# A Nanobody on a Helical Face: Side-Chain Replacements at the Interface with a DUF4158 Domain-Containing Protein

Target, a DUF4158 domain-containing protein from *Paraburkholderia heleia* (possibly a single domain of it): MQAEADTHTPDRSHRLSIFTRQEIDDLYGLPRFSDEDRLTYFELDKPESRAIRARTVPIAVHVALQLGYFRAKRQFFDYELEAVQDDLQYIVLRGIVSP

Starting binder, a nanobody, with both chains numbered sequentially: EVQLVESGGGLVQAGGSLRLSCAASGFTLSGRFTTWYRQAPGKEREWVAAIILPTIIFYADSVKGRFTISRDNSKNTVYLQMNSLKPEDTAVYYCNVDSLGRVRVGYQYWGQGTQVTVSS

Predicted structure:
């Protein structure tokens, strides 16, 4: 019996779905890091730190964010600055990006 | 049409103050990195100050404590307040806006610069 569309099913437990909207966001969306995630994913090794410190501040911030997101989800993300504000503050406060 | 225009430069005696403005038209400064650079004759361009968010601001060591960067979103303008000016602050000051946050190439805009001359 093929899985049916949920348009004719009254109970949500019978909905045909590969993923909910939340599951799609969890898998493919911009990471929502906890403080523990930031400690893990924004850690830089020595070559990475050297490369980032050779850049202007805007580029260094961008590279640090994208590296952390790539380490978490193996892809880079478009982002708005306000949406990543907590990650930005972590990177700055921990001295990961400094002039 | 996209424009980024610096103003507020001039001649000032050492110890004086100037306020530079960087006004954008054709795009918004909110949500973008704005950076002040300067270049003195015969020297490489150097980074001075950056504002990323109202709470995330950076200064070069040479200007920390003397310069203040700020942004007024209602006027779509970034400011550089320069106090306690020294002859070594003499340079052309450039505003740079970078729309980083995109996986592919970001957009950079540069103004034409404004001259600051500090006499002893």
């Amino acid at each position: 019996m093929q899985a049916e569309a949920d348009t004719h099913t009254p109970d949500r437990s019978h909905r045909l779905s590969i993923f909910t909207r939340q599951e799609i966001d969890d898998l493919y969306g911009l990471p929502r890091f906890s403080d523990e995630d930031r400690l893990t994913y924004f850690e830089l090794d020595k070559p990475e730190s050297r490369a980032i410190r050779a850049r202007t501040v805007p580029i260094a911030v961008h590279v640090a964010l994208q590296l952390g997101y790539f380490r978490a989800k193996r892809q880079f993300f478009d982002y708005e600055l306000e949406a990543v504000q907590d990650d930005l503050q972590y990177i700055v406060l921990r001295g990961i990006v400094s002039p | 049409e996209v424009q980024l225009v610096e103003s507020g430069g001039g001649l000032v005696q050492a110890g004086g103050s100037l306020r530079l403005s960087c006004a954008a038209s054709g795009f918004t400064l909110s949500g973008r990195f704005t950076t002040w650079y300067r270049q003195a004759p015969g020297k490489e361009r150097e980074w001075v100050a950056a504002i990323i968010l109202p709470t995330i601001i950076f200064y070069a060591d040479s200007v920390k404590g003397r310069f203040t960067i700020s942004r007024d979103n209602s006027k779509n303008t970034v400011y550089l307040q320069m106090n306690s000016l020294k002859p070594e602050d003499t340079a052309v000051y450039y505003c740079n806006v970078d729309s980083l946050g995109r996986v592919r190439v970001g957009y950079q805009y540069w103004g034409q610069g404004t001259q600051v001359t500090v006499s002893s």

The complexes and the effect of each sequence change were computed, not measured, the effects being inferred from how a structure prediction model scored the interface.

## CDR1 and CDR2 beside the target's helices

The first variant carried p.Gly31Lys in CDR1. Gly31 of the binder lay at the edge of the interface, making only slight contact with Leu81 and Glu82 of the target. The predicted effect of p.Gly31Lys on binding was negative, and the starting design was retained. The new lysine had no reliably placed position in the model. Its charge might have been expected to suit Glu82, but a long, flexible side chain that does not settle probably offers little in return.

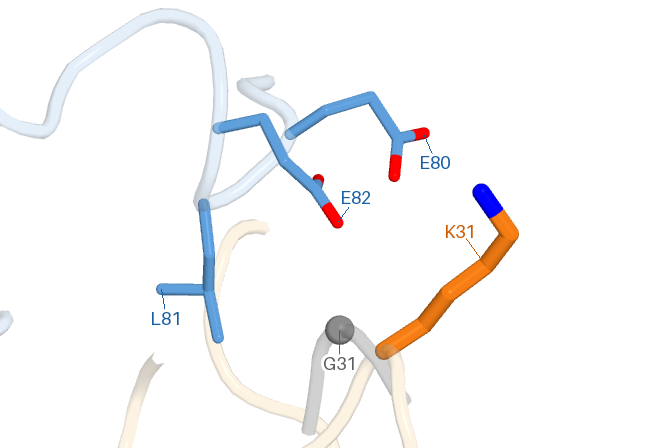
Close-up of p.Gly31Lys near Glu80, Leu81 and Glu82 of the target, with the old side chain in gray, the new one in orange and the target's residues in blue. Dashes in these pictures mark polar contacts in a single prediction; a bond that most other predictions lack is treated as absent in the text.

The next variant carried p.Ala50Ser in CDR2. Ala50 had no lasting contact with the target, although it sat close to the helical surface. Scoring p.Ala50Ser suggested essentially unchanged binding to the target, and the replacement was not kept. Ser50 came into light contact with Val57 and Pro58, while the binder's Tyr37 lost its packing on Thr56 and Arg102 its packing on Asp78. The replacement is small, adding a single hydroxyl group, which fits a small predicted effect.

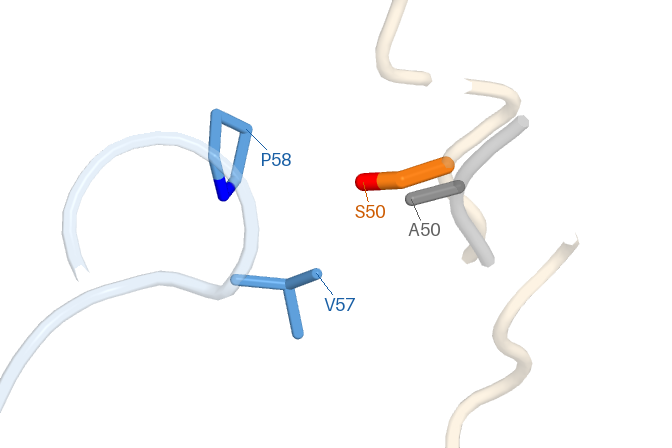
Close-up of p.Ala50Ser near Val57 and Pro58 of the target.

At the far end of CDR2, p.Phe58Val was introduced. Phe58 had packed its aromatic ring against Val57 and Val92 of the target. On the matter of p.Phe58Val, predicted binding improved, and the replacement was carried forward in the best design so far. Val58 kept the contact with Val92 but gave up the one with Val57, while the neighbouring Ile56 now reached Val92 as well. A smaller apolar side chain may simply fit better here, leaving room for its neighbour.

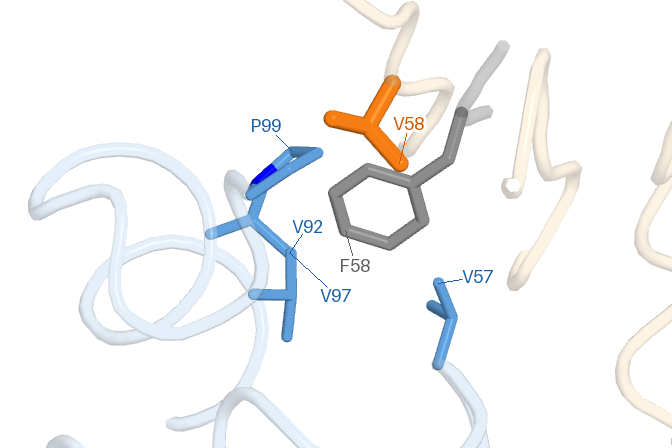
Close-up of p.Phe58Val near Val57, Val92, Val97 and Pro99 of the target.

## CDR3, from its tip to its base

Attention then passed to the tip of CDR3, with p.Val103Ile. Val103 packed on Phe76 and Phe77 of the target, and its backbone formed a hydrogen bond to Asp78. The replacement seemed not to matter for predicted binding, and Val103 stayed in place. Ile103 reproduced all of these contacts. Both side chains are branched and apolar, so either should suit a pair of phenylalanines.

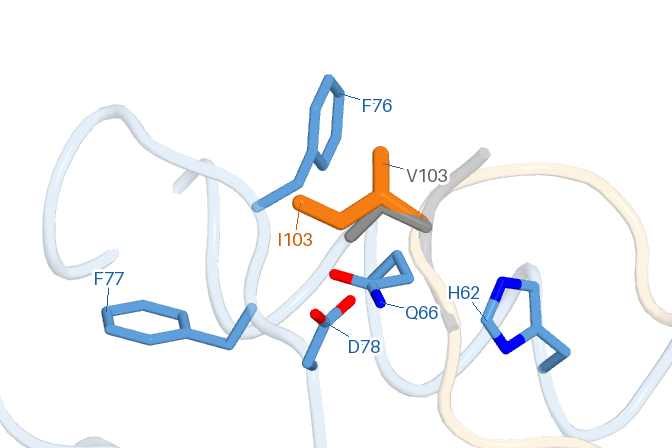
Close-up of p.Val103Ile near His62, Gln66, Phe76, Phe77 and Asp78 of the target.

Two replacements were then made together: p.Ala50Ser, now alongside Val58, and p.Asp98His at the base of CDR3. Ala50 touched Val57 only lightly, whereas Asp98 packed on Pro58. The predicted effect of the pair on binding was positive, and both replacements were carried forward. Ser50 made light contact with Val57 and Pro58, and His98 packed on both Pro58 and Ile59; Arg102 lost its side-chain hydrogen bond to the backbone of Tyr79. Exchanging an acidic side chain for an aromatic one beside apolar residues is a plausible source of the gain. The serine alone had made little difference in the earlier background, but the histidine was not tested alone, so the credit remains with the pair.

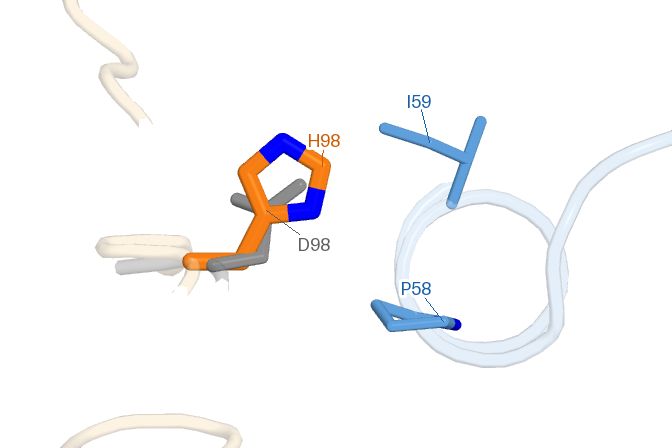
Close-up of p.Asp98His near Pro58 and Ile59 of the target.

With Ser50 and His98 in place, p.Val103Ile was examined once more. Val103 still packed on Phe76 and Phe77 and still made its backbone hydrogen bond to Asp78. Scoring p.Val103Ile suggested much the same binding to the target, and valine was retained. The contacts were again identical, consistent with the close similarity of the two side chains.

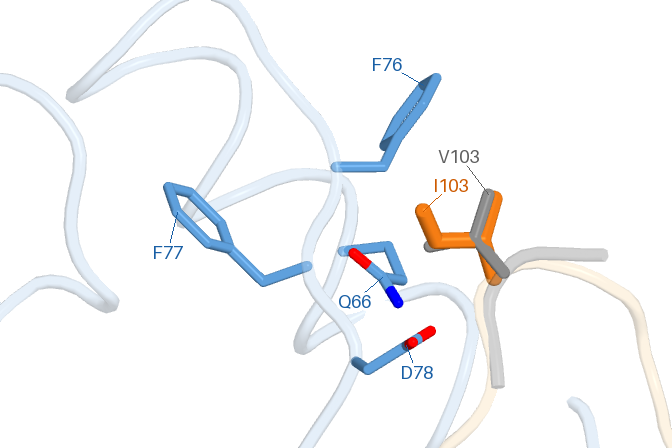
Close-up of p.Val103Ile near Gln66, Phe76, Phe77 and Asp78 of the target, with Ser50 and His98 present in the binder.

A further CDR3 variant carried p.Leu100Ile. Leu100 packed on Pro58 and His62 of the target. On the matter of p.Leu100Ile, predicted binding was more or less unaffected, and leucine remained. Ile100 kept both contacts and added Leu81, while Arg102 regained its side-chain hydrogen bond to the backbone of Tyr79. These additions brought no clear predicted benefit; the two side chains are, after all, of equal size and similar apolar character.

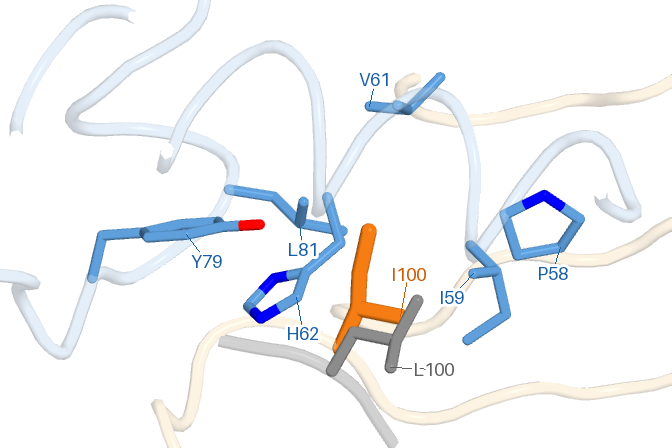
Close-up of p.Leu100Ile near Pro58, Ile59, Val61, His62, Tyr79 and Leu81 of the target.

## The CDR1 edge and the middle of CDR2

Back in CDR1, p.Gly31Val was tried where Gly31 made slight contact with Leu81. The replacement seemed to make little difference to predicted binding, and glycine was kept. Val31 brushed against both Leu81 and Glu82. A compact apolar side chain appears to be accommodated at this edge without gaining much from it.

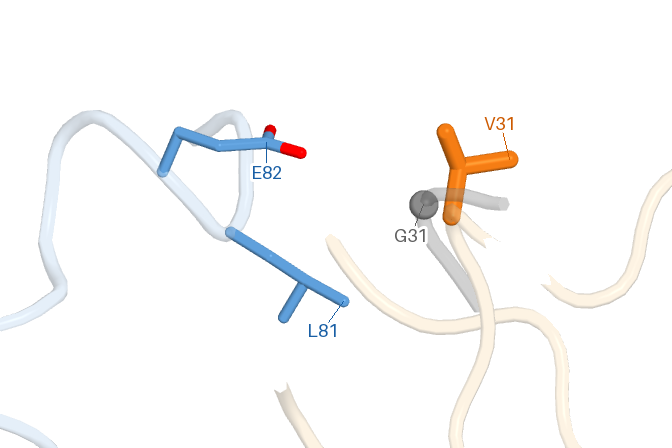
Close-up of p.Gly31Val near Leu81 and Glu82 of the target.

In the middle of CDR2, p.Leu53Gly removed a side chain that had packed on Leu81, Glu82 and Gln85 of the target. The predicted effect of p.Leu53Gly on binding was negative, and Leu53 was retained. Gly53 made only a faint contact with Leu81. The binder's Phe33 gained packing on Val57, and Pro54 gained packing on Gln85, but this apparently did not compensate. The likely reason is the loss of apolar surface, since glycine has no side chain to supply it.

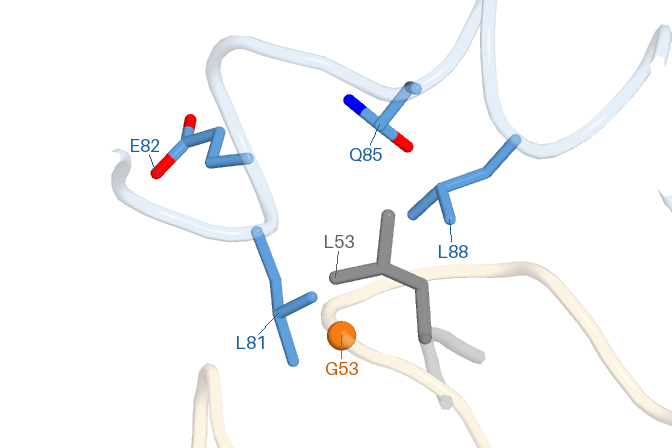
Close-up of p.Leu53Gly near Leu81, Glu82, Gln85 and Leu88 of the target.

## CDR2 and CDR3 side by side

The next variant combined p.Ser50Ala, which undid an earlier replacement, with p.Leu100Trp. Ser50 lightly touched Val57 and Pro58, and Leu100 packed on Pro58 and His62. Scoring the pair suggested poorer binding to the target, and neither replacement was kept. Ala50 retained only the light contact with Val57, whereas Trp100 packed on Pro58, Ile59 and His62. The tryptophan thus touched more of the target in a variant predicted to bind less well. Its bulk may be unwelcome, but the two replacements were not separated.

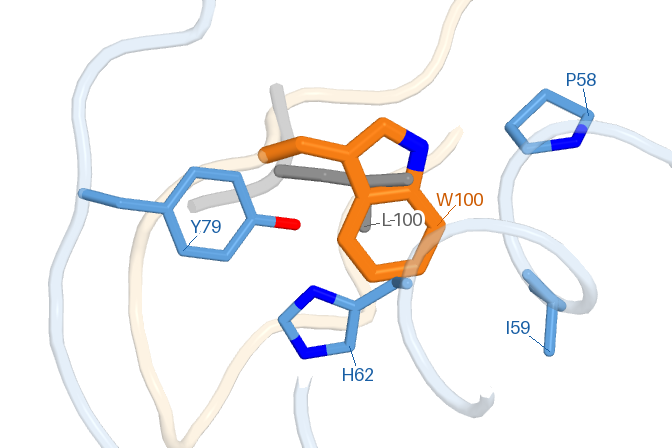
Close-up of p.Leu100Trp near Pro58, Ile59, His62 and Tyr79 of the target.

Near the tip of CDR3, p.Arg102Tyr replaced a side chain that formed a salt bridge with Glu80 of the target. On the matter of p.Arg102Tyr, predicted binding was broadly unaffected, and arginine was kept. The salt bridge disappeared, and the backbone of Tyr102 instead formed a hydrogen bond to His62. This new contact may offset the lost charge pairing, though the contacts alone do not settle the point.

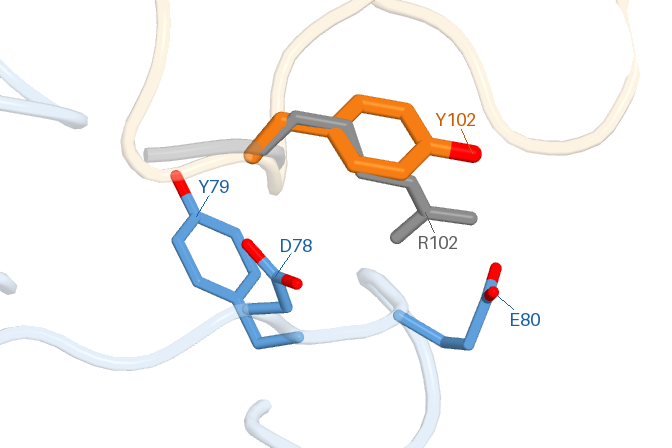
Close-up of p.Arg102Tyr near Asp78, Tyr79 and Glu80 of the target.

CDR2 was then given p.Leu53Trp, in place of the leucine packed on Leu81, Glu82 and Gln85. The replacement seemed not to matter much for predicted binding, and Leu53 remained. Trp53 packed on Glu82 and hydrogen-bonded to it, while its backbone formed a hydrogen bond to Gln85. Around it, Phe33 exchanged Leu81 for Val57, Tyr37 gained a side-chain hydrogen bond to the backbone of Val57, Pro54 packed on Gln85, and Ile56 lost Val92. Tryptophan is large and apolar yet can also form hydrogen bonds, which may explain how gains and losses came out nearly even.

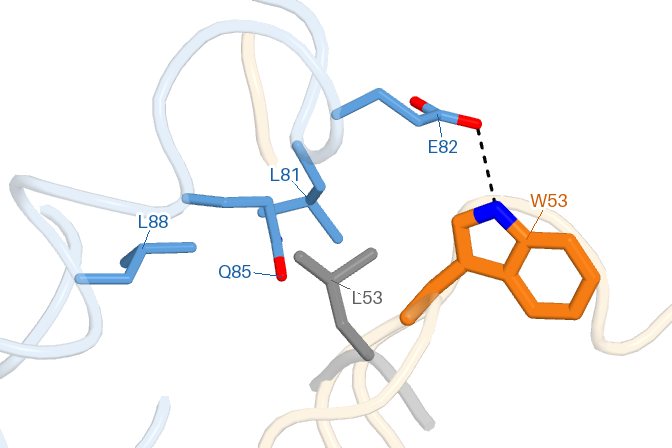
Close-up of p.Leu53Trp near Leu81, Glu82, Gln85 and Leu88 of the target.

In CDR3, p.Gly101Lys altered a residue whose contribution was a hydrogen bond between its own backbone and that of Tyr79. The predicted effect of p.Gly101Lys on binding was close to neutral, and glycine was retained. The backbone hydrogen bond was lost, and Lys101 made only slight contact with His62 and Asp78. These contacts do not explain why so little changed.

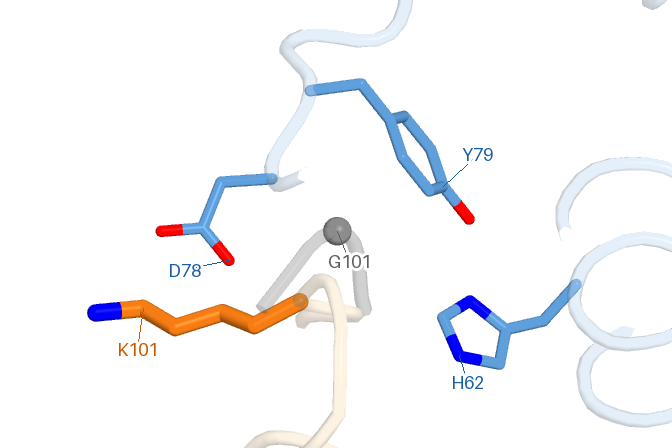
Close-up of p.Gly101Lys near His62, Asp78 and Tyr79 of the target.

A further variant carried p.Leu53Lys, again at the position packed on Leu81, Glu82 and Gln85. Scoring p.Leu53Lys suggested much poorer binding to the target, and leucine stayed. The model could not place Lys53 with confidence. Although the charge might have suited Glu82, a lysine is a poor substitute for an apolar side chain beside Leu81.

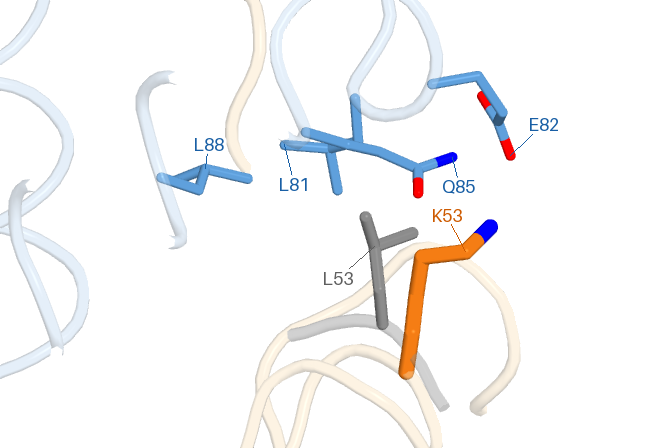
Close-up of p.Leu53Lys near Leu81, Glu82, Gln85 and Leu88 of the target.

The same p.Leu53Lys was next combined with p.Arg102Tyr, so that the variant gave up both the leucine's packing and the arginine's salt bridge with Glu80. On the matter of this pair, predicted binding suffered badly, and neither replacement was kept. Neither new side chain had a dependable position. Since p.Arg102Tyr alone had made little difference and p.Leu53Lys alone had been severely unfavourable in the same background, the lysine probably accounts for most of the loss.

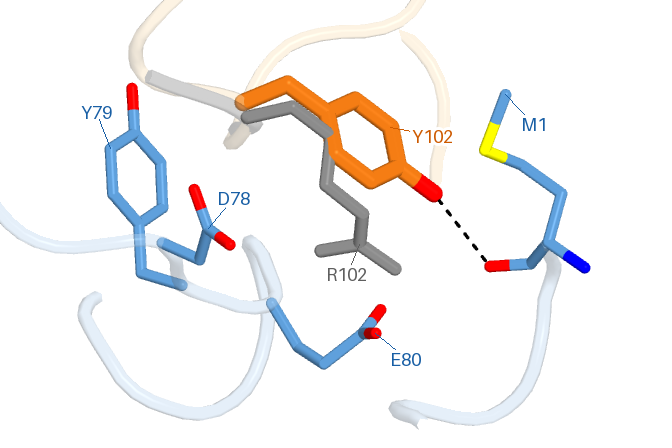
Close-up of p.Arg102Tyr, made together with p.Leu53Lys, near Met1, Asp78, Tyr79 and Glu80 of the target.

At the base of CDR3, p.Leu100Met was made where leucine packed on Pro58 and His62. The replacement seemed not to matter appreciably for predicted binding, and Leu100 was retained. Met100 packed on the same two residues. Methionine is also apolar and of similar size, so the exchange asks little of the surface.

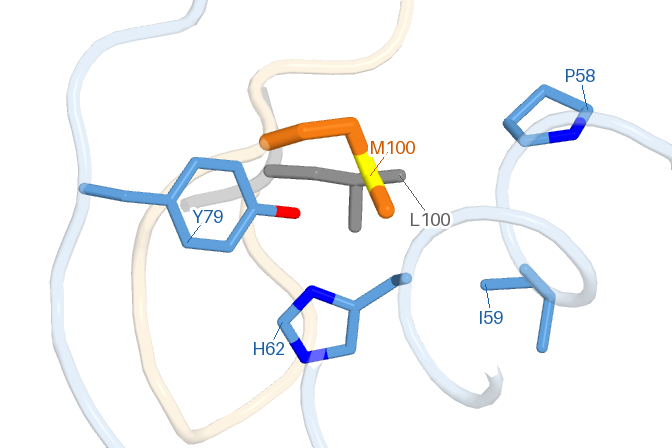
Close-up of p.Leu100Met near Pro58, Ile59, His62 and Tyr79 of the target.

## The apolar centre and its surroundings

In CDR1, p.Phe33Ile replaced an aromatic residue that packed on Pro58, Val61 and Leu81 of the target. The predicted effect of p.Phe33Ile on binding was strongly positive, and the replacement was carried forward. Ile33 kept Pro58 and Leu81 but lost Val61. Nearby, Ser50 now packed on Val57, while Ile52 lost its packing on Leu81. A smaller apolar side chain may relieve crowding at the centre of the interface, although the count of neighbours alone would not have foretold so large a gain.

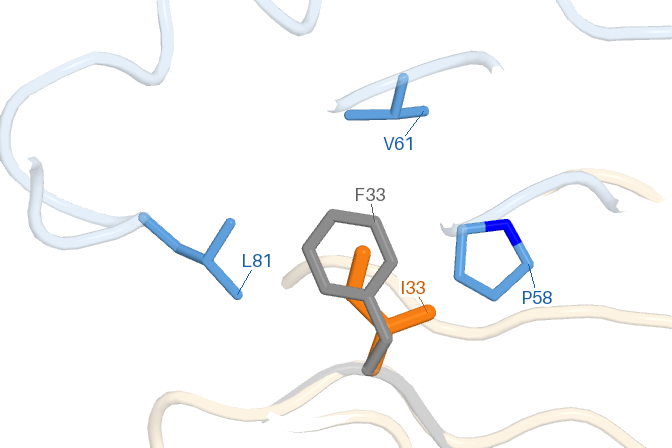
Close-up of p.Phe33Ile near Pro58, Val61 and Leu81 of the target.

With Ile33 present, p.Val103Ile was made at the tip of CDR3, where valine packed on Phe76 and Phe77 and its backbone hydrogen-bonded to Asp78. Scoring p.Val103Ile suggested practically unchanged binding to the target, and valine was kept. Every contact was preserved, as expected for two such similar side chains.

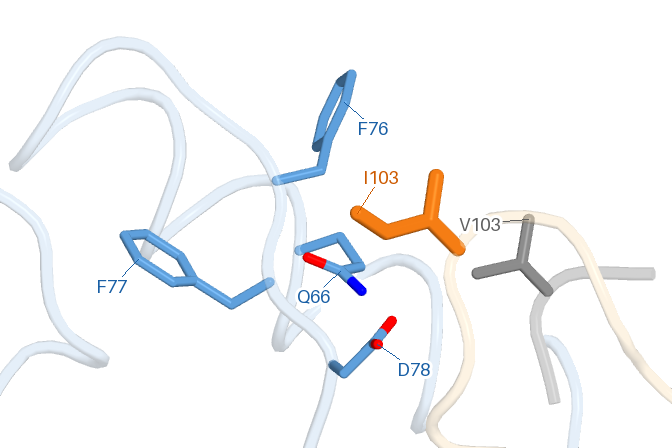
Close-up of p.Val103Ile near Gln66, Phe76, Phe77 and Asp78 of the target, with Ile33 present in the binder.

The last variant carried p.Ile52Tyr in CDR2, where Ile52 packed on Leu88 of the target. On the matter of p.Ile52Tyr, predicted binding suffered severely, and isoleucine was retained. Tyr52 packed on Val61 and Leu88, and its side chain formed a hydrogen bond to the backbone of Val57, but Ser50 lost its packing on Val57. The larger, more polar side chain may be poorly suited to this apolar centre, despite its additional contacts.

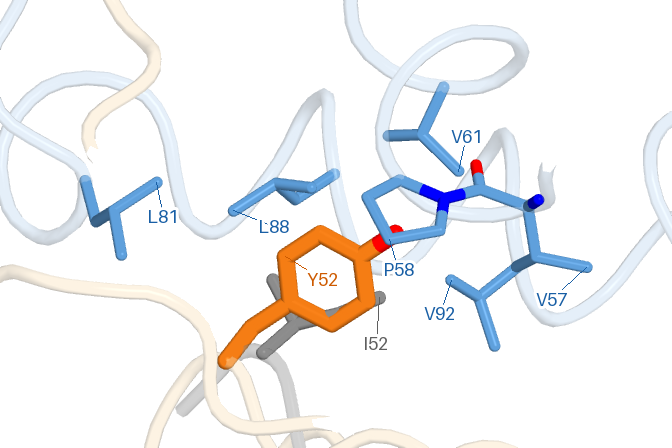
Close-up of p.Ile52Tyr near Val57, Pro58, Val61, Leu81, Leu88 and Val92 of the target.

The best design overall therefore combined p.Phe33Ile, p.Ala50Ser, p.Phe58Val and p.Asp98His, and was predicted to bind far better than the starting nanobody.

Final binder: EVQLVESGGGLVQAGGSLRLSCAASGFTLSGRITTWYRQAPGKEREWVASIILPTIIVYADSVKGRFTISRDNSKNTVYLQMNSLKPEDTAVYYCNVHSLGRVRVGYQYWGQGTQVTVSS

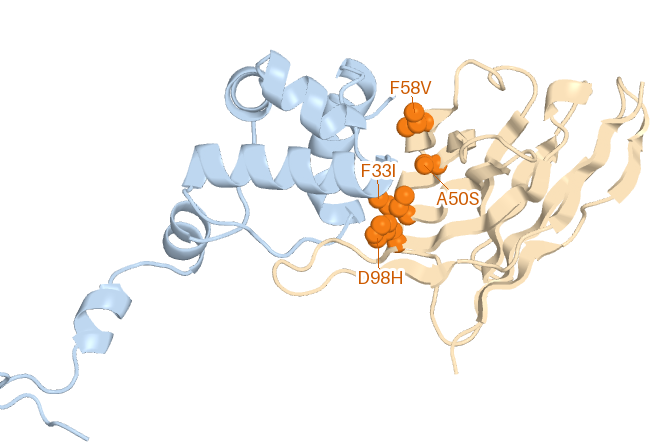
The whole final complex, with the target in pale blue, the binder in pale orange and the side chains that differ from the start shown as orange spheres.

## What this target wants from a binder

The predictions favor a compact, apolar centre. Isoleucine at binder position 33, against Pro58 and Leu81, and valine at position 58, against Val92, were both preferred to phenylalanine. Isoleucine at position 52, facing Leu88, was strongly preferred to tyrosine.

Position 53 needs a substantial side chain over Leu81, Glu82 and Gln85. Leucine and tryptophan were predicted to serve about equally well, glycine less well and lysine far worse. Lysine was also unfavourable at position 31, where glycine and valine were nearly equivalent. The nearby Glu82 is thus no sufficient reason to place a lysine at either position.

At the base of CDR3, leucine, isoleucine and methionine were roughly interchangeable at position 100. Tryptophan there is best regarded with caution, having been tested only together with the loss of Ser50. Serine at position 50 and histidine at position 98 are favored as a pair, with their separate shares unresolved.

Toward the tip, valine or isoleucine at position 103 suits Phe76 and Phe77. Positions 101 and 102 appear more tolerant: lysine for glycine, and tyrosine for arginine, changed little in the predictions, even though recognisable hydrogen bonds or a salt bridge were lost.

The broader lesson is that added contacts did not reliably bring better predicted binding. On this surface, a side chain of suitable size and apolar character was the better guide.